# Tuning a minibinder against heat shock protein 70

The target is a portion of heat shock protein 70, an ATP-dependent chaperone that helps other proteins fold. The binder is a 65-residue minibinder.

Target sequence: MTKTSKSPAIGIDLGTTYSCVGVFQHGKVEIIANDQGNRTTPSYVAFTDTERLVGDPAKNQAALNPSNTVFDAKRLIGRKFNDPTVQSDMKHWPFKVAQVDGRPKIKAEYKGEQRMFAPEEISSMVLTKMKETAEAYLGQSVREAVITVPAYFNDAQ

Starting binder: QSELPEEIRQELVKALLKNFEEDEPLSDEDAEAIHRLFVKETGGIAYMVDKDDPDGPPKIIRPKQ

This is the structural model for those sequences.
Amino acid sequence: MTKTSKSPAIGIDLGTTYSCVGVFQHGKVEIIANDQGNRTTPSYVAFTDTERLVGDPAKNQAALNPSNTVFDAKRLIGRKFNDPTVQSDMKHWPFKVAQVDGRPKIKAEYKGEQRMFAPEEISSMVLTKMKETAEAYLGQSVREAVITVPAYFNDAQ
Amino acid sequence: QSELPEEIRQELVKALLKNFEEDEPLSDEDAEAIHRLFVKETGGIAYMVDKDDPDGPPKIIRPKQ
């Protein structure tokens, strides 16, 4: 006789390349598969004429939409545009990175308009997709998420 | 306000760390900015946990009233 209680808590690991999500149910955590059956989700966001794609759908269409398919955004967070690492990385990306007030912004065409996105906005879209993946698995809304991040008192500040 | 029980949080963190990949470090300010955008978009509560101090107290980020 199990009673329904408050909504389950989830955990998200936001990786530079891949992210994953776990759910706490029945005294246990399960790392769950996304709608493609993968236990990891590419940290990708793509912008098209009609929609925004996140995760596997974004990566799966990257070859047909390279300039508007964004990945590695976490490598830009907290960096100055003129940082040598940023300048080097930009040589390998098919999407454009521009300077706004000394900081890198990602350019993409979305619904027919040129848009500029902060790297942290891109990463937040990935987090939201992971929450949605968990909600689809659970069949209910999720209100609480534990999010693991790399050390936040690093000495490179 | 109520908080996620510590034991549930620690179980979630433990499970996530088993799948740990080496990753780029973030400053506290930068990590917090991502979490605030997530909370703003979703209306949920985020518990920010340092991978290098997983047993430490989380930073809790709540939606604005």

The site combines strands, helices and loops. The binder's first helix lies across the target's Ala9 to Ile12, Phe24 and Val29, and its second meets the target helix spanning Glu120 to Lys131. A binder strand pairs with the target's Arg143 to Val149, while a loop approaches the target's Thr16, Lys74 and Arg75.

All structures and binding effects here come from computation, not measurement. Each mutant carries changes to the binder and is compared with the parent, the best design up to that point.

## 1. E24V/M48L/D50N

Q: Would I regret ordering E24V/M48L/D50N?

A: No, predicted binding improves. In the binder's loop, Val24 gives up a salt bridge to target Arg75, but rests against target Lys74 and Arg75 and makes a backbone hydrogen bond to target Thr16. On the strand, Leu48 sits more firmly on target Ile147, while Asn50 loses a hydrogen bond to target Ala151. Closer nonpolar packing may outweigh the lost polar contacts. This mutant becomes the parent.

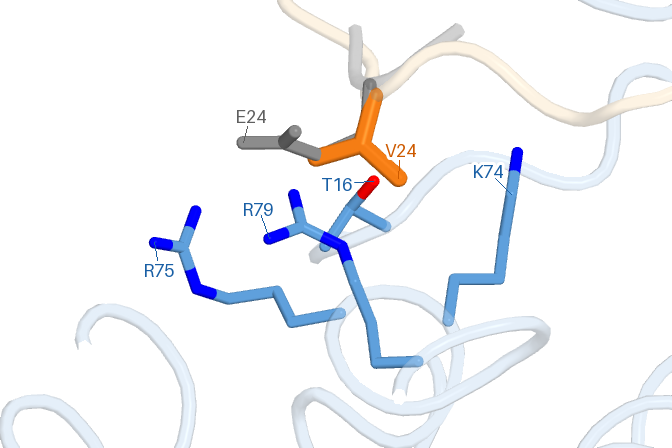
E24V near target Thr16, Lys74, Arg75 and Arg79, with the old side chain gray, the new one orange and target residues blue. Here and below, any dashes link polar atoms that lie close in one sampled model; only those that persist from model to model count as bonds in the text.

## 2. I8L/A31Y/A46N

Q: Is I8L/A31Y/A46N affinity-enhancing, affinity-reducing or neutral?

A: Strongly affinity-reducing, by prediction. Leu8 keeps its predecessor's contact with target Phe24, and Asn46 settles against target Ile147. In the second helix, Tyr31 hydrogen-bonds to target Lys74 and reaches target Val149, Pro150 and Phe153, where alanine had no lasting contact. These gains do not explain the drop, though the binder's Leu4, Leu12 and Glu21 each lose a contact.

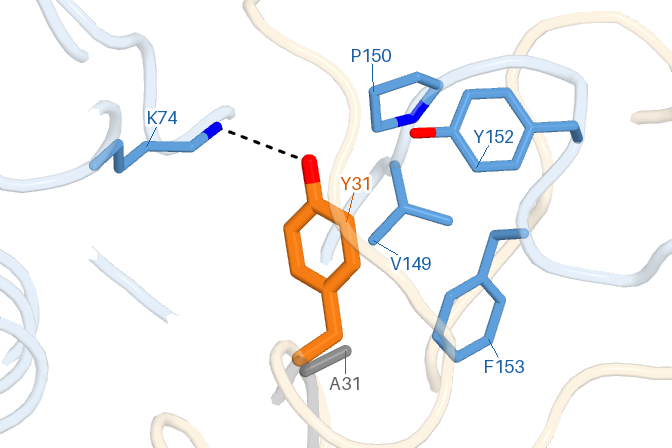
A31Y beside target Lys74, Val149, Pro150, Tyr152 and Phe153.

## 3. V13Q/E22Q/I34N

Q: Does V13Q/E22Q/I34N hold onto the target as well as the parent?

A: No, its modelled hold is far weaker. The binder's Ile34 fits against target Ile77, Glu120 and Ser123, whereas Asn34 retains only Ile77. Gln13 loosens from target Thr148, and Gln22 loses a marginal contact with target Thr16. Replacing nonpolar helix side chains with amides probably costs packing.

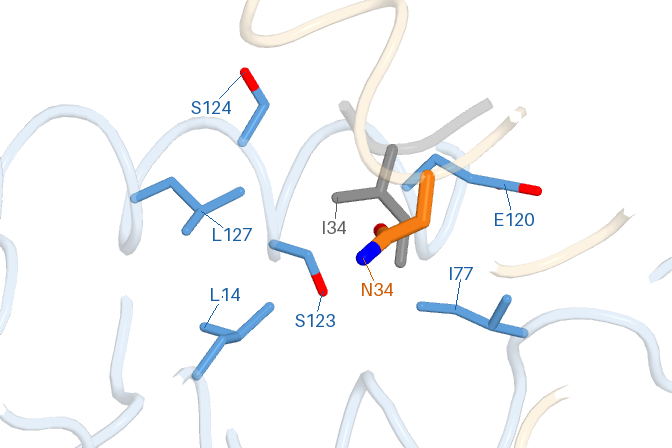
I34N among target Leu14, Ile77, Glu120, Ser123, Ser124 and Leu127.

## 4. D23A/A46Y/Y47L

Q: Where does D23A/A46Y/Y47L stand relative to the parent?

A: Far behind in predicted binding, with no reliable bound structure. In the parent, Asp23 forms a salt bridge with target Lys74 and a hydrogen bond with target Thr16, while Tyr47 hydrogen-bonds to target Glu144. Alanine and leucine side chains can do neither. Tyr46 also adds bulk near target Ala145 and Ile147. Any of these could be responsible.

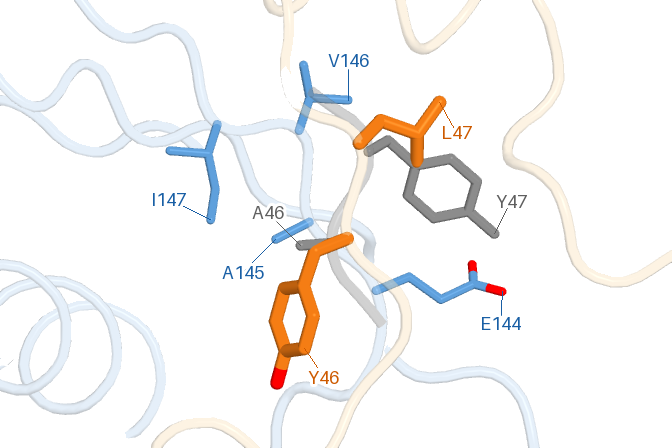
Y47L and A46Y along target Glu144, Ala145, Val146 and Ile147.

## 5. L16I/L37M

Q: Is L16I/L37M an order I might regret?

A: Probably; computed binding gets worse. In the first helix, Ile16 keeps target Gly11 and Ile12 but trades target Thr148 for Asp13 and Cys20. In the second, Met37 touches the same target residues as leucine: Glu120, Glu121 and Ser124. The contacts offer no clear cause, although isoleucine's branching near the backbone suits a helix less well.

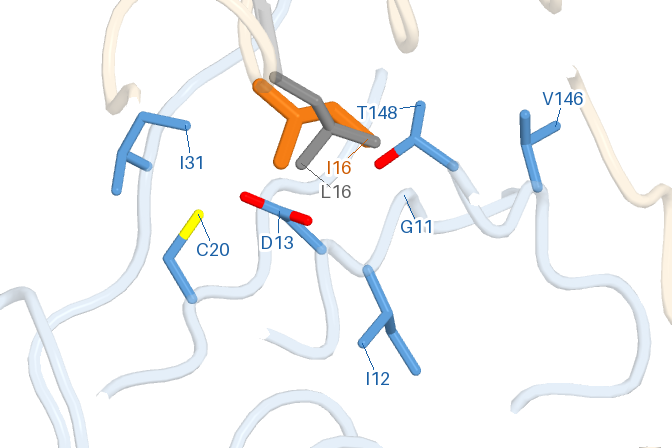
L16I with target Gly11, Ile12, Asp13, Cys20 and Thr148.

## 6. I8M/F38R/N50Q

Q: How would you classify the effect of I8M/F38R/N50Q on affinity?

A: It is predicted to be sharply affinity-reducing, and the binder cannot be placed with confidence. The parent's Phe38 nestles among target Leu127, Thr128, Lys131, Ala145 and Ile147. Arginine would bring a positive charge into this largely nonpolar patch, beside a lysine. That makes it the likeliest cause, though Met8, at target Phe24, and Gln50, near target Ala151, may contribute.

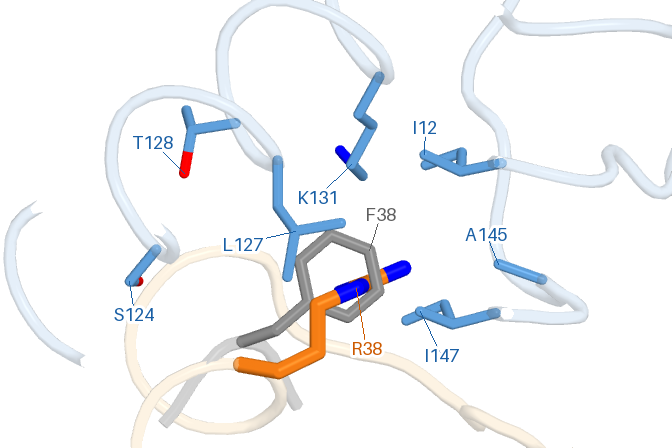
F38R amid target Leu127, Thr128, Lys131, Ala145 and Ile147.

## 7. E3D/G44V

Q: Does E3D/G44V keep the parent's grip on the target?

A: Yes, and the predicted grip is better. Gly44, in the loop before the binder's strand, only grazes target Arg143. Val44 adds a side chain that lies against target Lys131, Arg143, Glu144 and Ala145. Asp3 sits near the like-charged target Glu144, so the valine is the more plausible source of the gain. Both changes enter the parent.

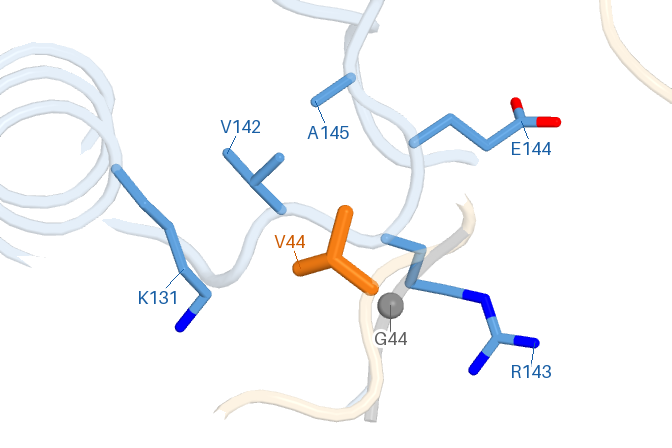
G44V next to target Lys131, Val142, Arg143, Glu144 and Ala145.

## 8. V13A/N19Q

Q: Where does V13A/N19Q place against the parent?

A: About level in modelled binding. The smaller Ala13 largely lets go of target Thr148, while the longer Gln19 reaches from its loop onto target Cys20 and Ile31. The effects may cancel, or both may be minor. The parent stays.

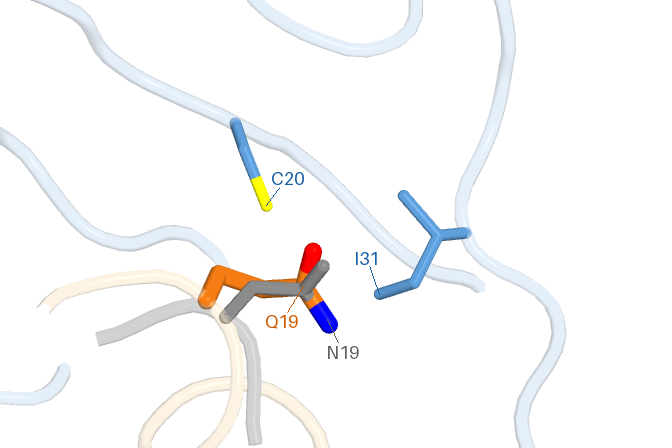
N19Q beside target Cys20 and Ile31.

## 9. E11A/D28E/H35T

Q: Would ordering E11A/D28E/H35T be cause for regret?

A: No, binding is expected to improve. In the second helix, Glu28 keeps the contact with target Phe153 and adds a backbone hydrogen bond to target Tyr152. Ala11 still touches target Phe24, now without a charge beside the ring. Thr35 gives up most of histidine's contact with target Leu127 and Ile147. Better seating of the helix may help, but no change is tested alone. This is the new parent.

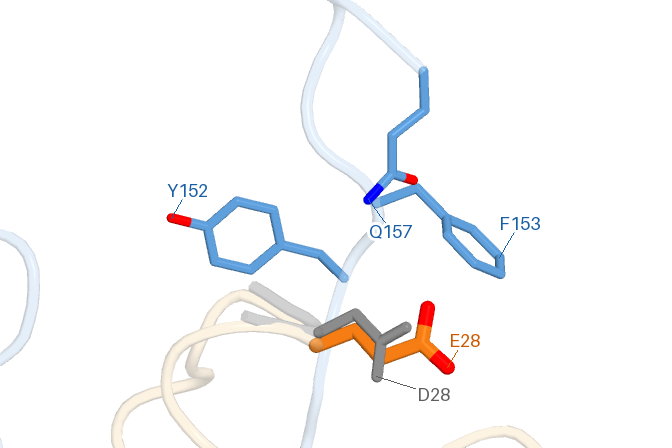
D28E near target Tyr152, Phe153 and Gln157.

## 10. I34T/L48F/K51I

Q: Does I34T/L48F/K51I enhance affinity, reduce it or leave it alone?

A: It reduces predicted affinity. Thr34 keeps target Ser123 but loses Leu14, Ile77, Glu120 and Ser124, again suggesting that this position needs nonpolar bulk. Phe48 shifts from target Ile147 to Val149. Ile51 preserves the backbone bond to target Val149 but forfeits lysine's salt bridge with target Asp13.

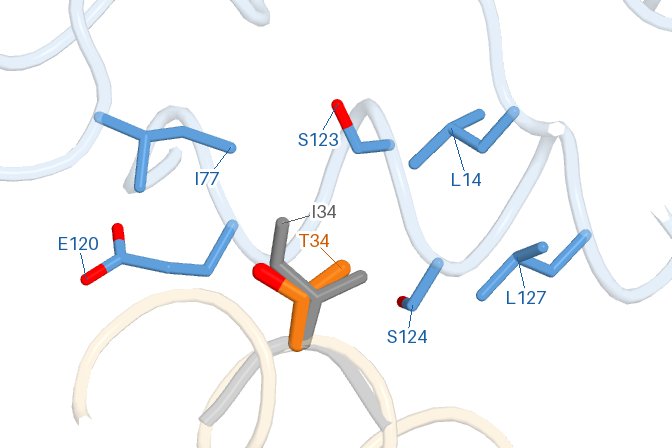
I34T among target Leu14, Ile77, Glu120, Ser123, Ser124 and Leu127.

## 11. L4R/V24Q/L48A

Q: Does L4R/V24Q/L48A hold on as firmly as the parent?

A: No, it is predicted to hold less well. Arg4 loses leucine's contacts with target Ala9 and Glu144, and Ala48 scarcely reaches target Ile147. Gln24 touches target Arg75 and keeps a backbone bond to target Lys74, but leaves target Thr16. Each change removes a branched nonpolar side chain, so lost packing is a reasonable explanation.

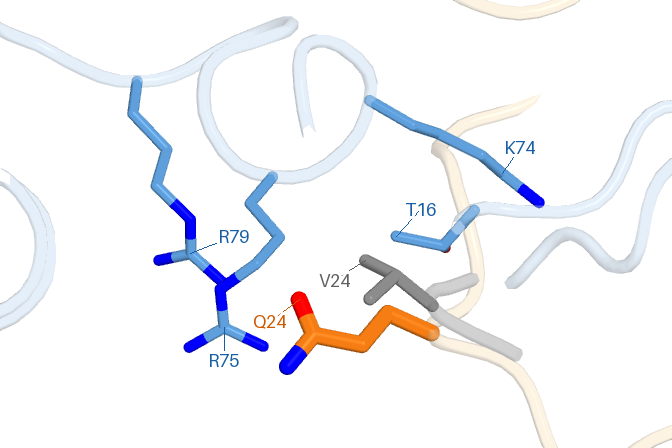
V24Q near target Thr16, Lys74, Arg75 and Arg79.

## 12. L26I/E41M/V44L

Q: How does L26I/E41M/V44L compare with the parent?

A: Roughly level in computed binding. Ile26 loses target Val149 but retains target Lys74 and Ile77, along with backbone bonds to target Pro150 and Tyr152. Met41 only brushes the target helix. Leu44 keeps target Lys131 and Arg143 and adds Val142. Similar nonpolar side chains seem tolerated at these two loop positions. The parent is retained.

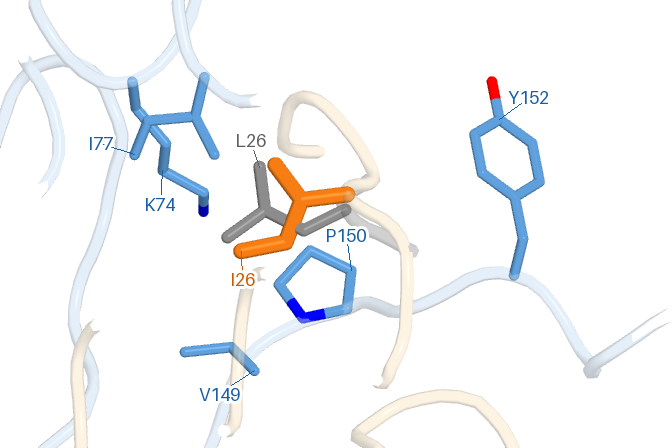
L26I with target Lys74, Ile77, Val149, Pro150 and Tyr152.

## 13. E28D/V44G/L48F

Q: Am I likely to regret ordering E28D/V44G/L48F?

A: Probably; modelled binding weakens. Asp28 loses its hold on target Tyr152 and Phe153, Gly44 gives up the packing against target Lys131 and Arg143, and Phe48 again moves from target Ile147 to Val149. The result fits a useful role for the binder's Glu28, Val44 and Leu48 without separating them.

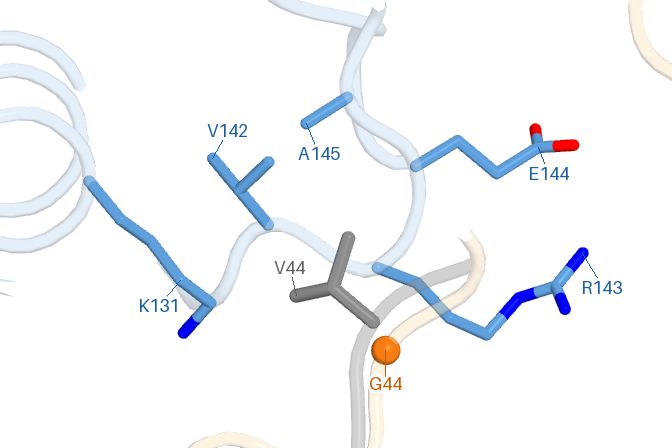
V44G next to target Lys131, Val142, Arg143, Glu144 and Ala145.

## 14. V24Q/A31L/Y47N

Q: Is V24Q/A31L/Y47N enhancing, reducing or neutral for affinity?

A: Reducing, according to the prediction. Gln24 again loses target Thr16, while Leu31 gains contact with target Val149. Asn47 maintains the strand pairing and the hydrogen bond to target Glu144, but no longer lies against that side chain. Hydrogen bonds alone may not replace the broad surface of a tyrosine ring.

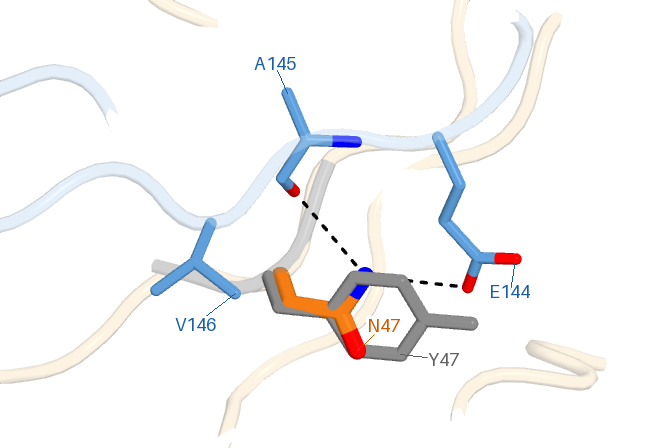
Y47N along target Glu144, Ala145 and Val146.

## 15. I8F/A15Y

Q: Does I8F/A15Y cling to the target as well as the parent?

A: No, its expected hold is weaker. Phe8 adds target Ala9 to the existing contact with Phe24. Tyr15 keeps target Val29, reaches target Ile31 and hydrogen-bonds to target Arg39. However, the binder's Leu4, Leu12 and Leu16 each lose a contact, so the larger rings may unsettle the first helix.

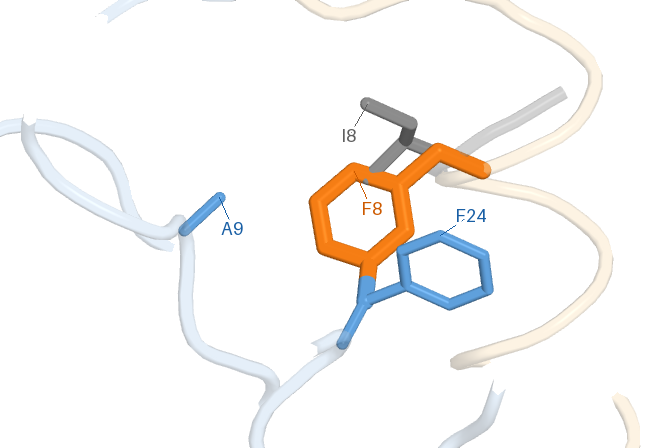
I8F beside target Ala9 and Phe24.

## 16. L16Q/F20D/A31L

Q: Where does L16Q/F20D/A31L stand against the parent?

A: Behind it in predicted binding. The binder's Leu16 covers target Gly11, Ile12, Asp13 and Cys20, whereas polar Gln16 makes no lasting contact, which plausibly drives the loss. Asp20 merely skims target Thr17. Leu31 gains packing on target Ile147 and Val149, but the mutant still falls short.

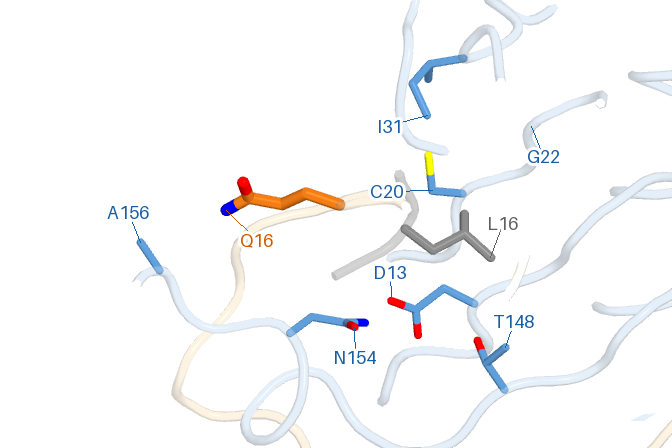
L16Q with target Asp13, Cys20, Gly22, Ile31 and Thr148.

## 17. I45E/N50I

Q: Would I be sorry to have ordered I45E/N50I?

A: Very likely; computed binding is much worse. Glu45 keeps the backbone pairing with target Arg143 and Ala145 but places a negative charge near target Glu144. Ile50 still touches target Ala151, yet cannot form the hydrogen bond that Asn50 makes to its backbone in the current parent. Repulsion and the lost bond may both matter.

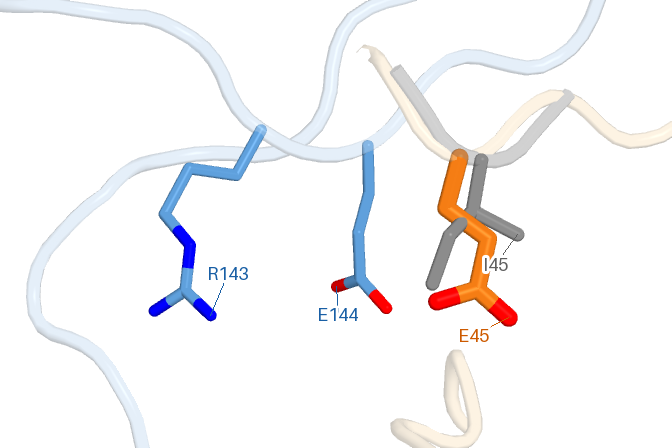
I45E beside target Arg143 and Glu144.

## What this target wants from a binder

The best design is mutant 9, which accumulates E3D/E11A/E24V/D28E/H35T/G44V/M48L/D50N. Its predicted binding is far better than that of the starting binder, and its interface is modelled with confidence.

Final binder: QSDLPEEIRQALVKALLKNFEEDVPLSEEDAEAITRLFVKETGVIAYLVNKDDPDGPPKIIRPKQ

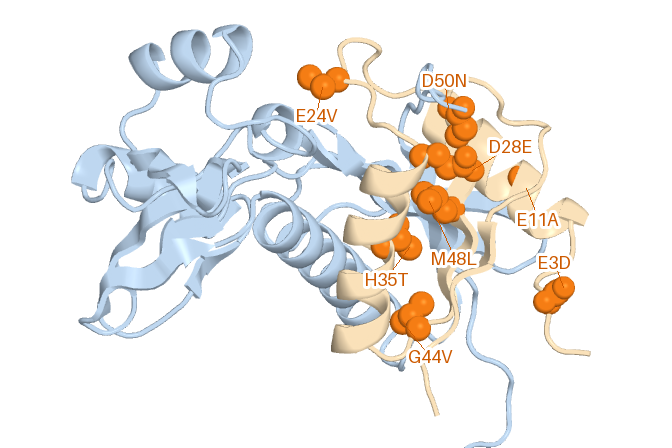
The final complex, with the target pale blue, the binder pale orange and side chains that differ from the start shown as orange spheres.

Because changes come in groups, preferences at single positions are inferences. The predictions favor a binder strand whose Ile45, Tyr47 and Val49 pair with the target's Arg143 to Val149, with Leu48 resting on target Ile147. Just before that strand, they favor valine or leucine at position 44.

In the binder's helices, they favor nonpolar side chains that fit: Leu12 and Leu16 over the target strand around Gly11, and Ile34 and Phe38 against the target helix. In the loop, Val24 sits by target Thr16, and either leucine or isoleucine at position 26 meets target Ile77.

The favored polar contacts link binder Asp23 to target Thr16 and Lys74, binder Lys51 to target Asp13, and binder Asn50 to target Ala151. Glutamate at binder position 28 accompanies a backbone bond to target Tyr152.

The predictions discourage polar replacements at binder positions 16, 34 and 38, glutamine at 24, and a negative charge at 45. They also discourage extra bulk at 15 and 31 and phenylalanine at 8 or 48, even where the larger side chain makes new contacts.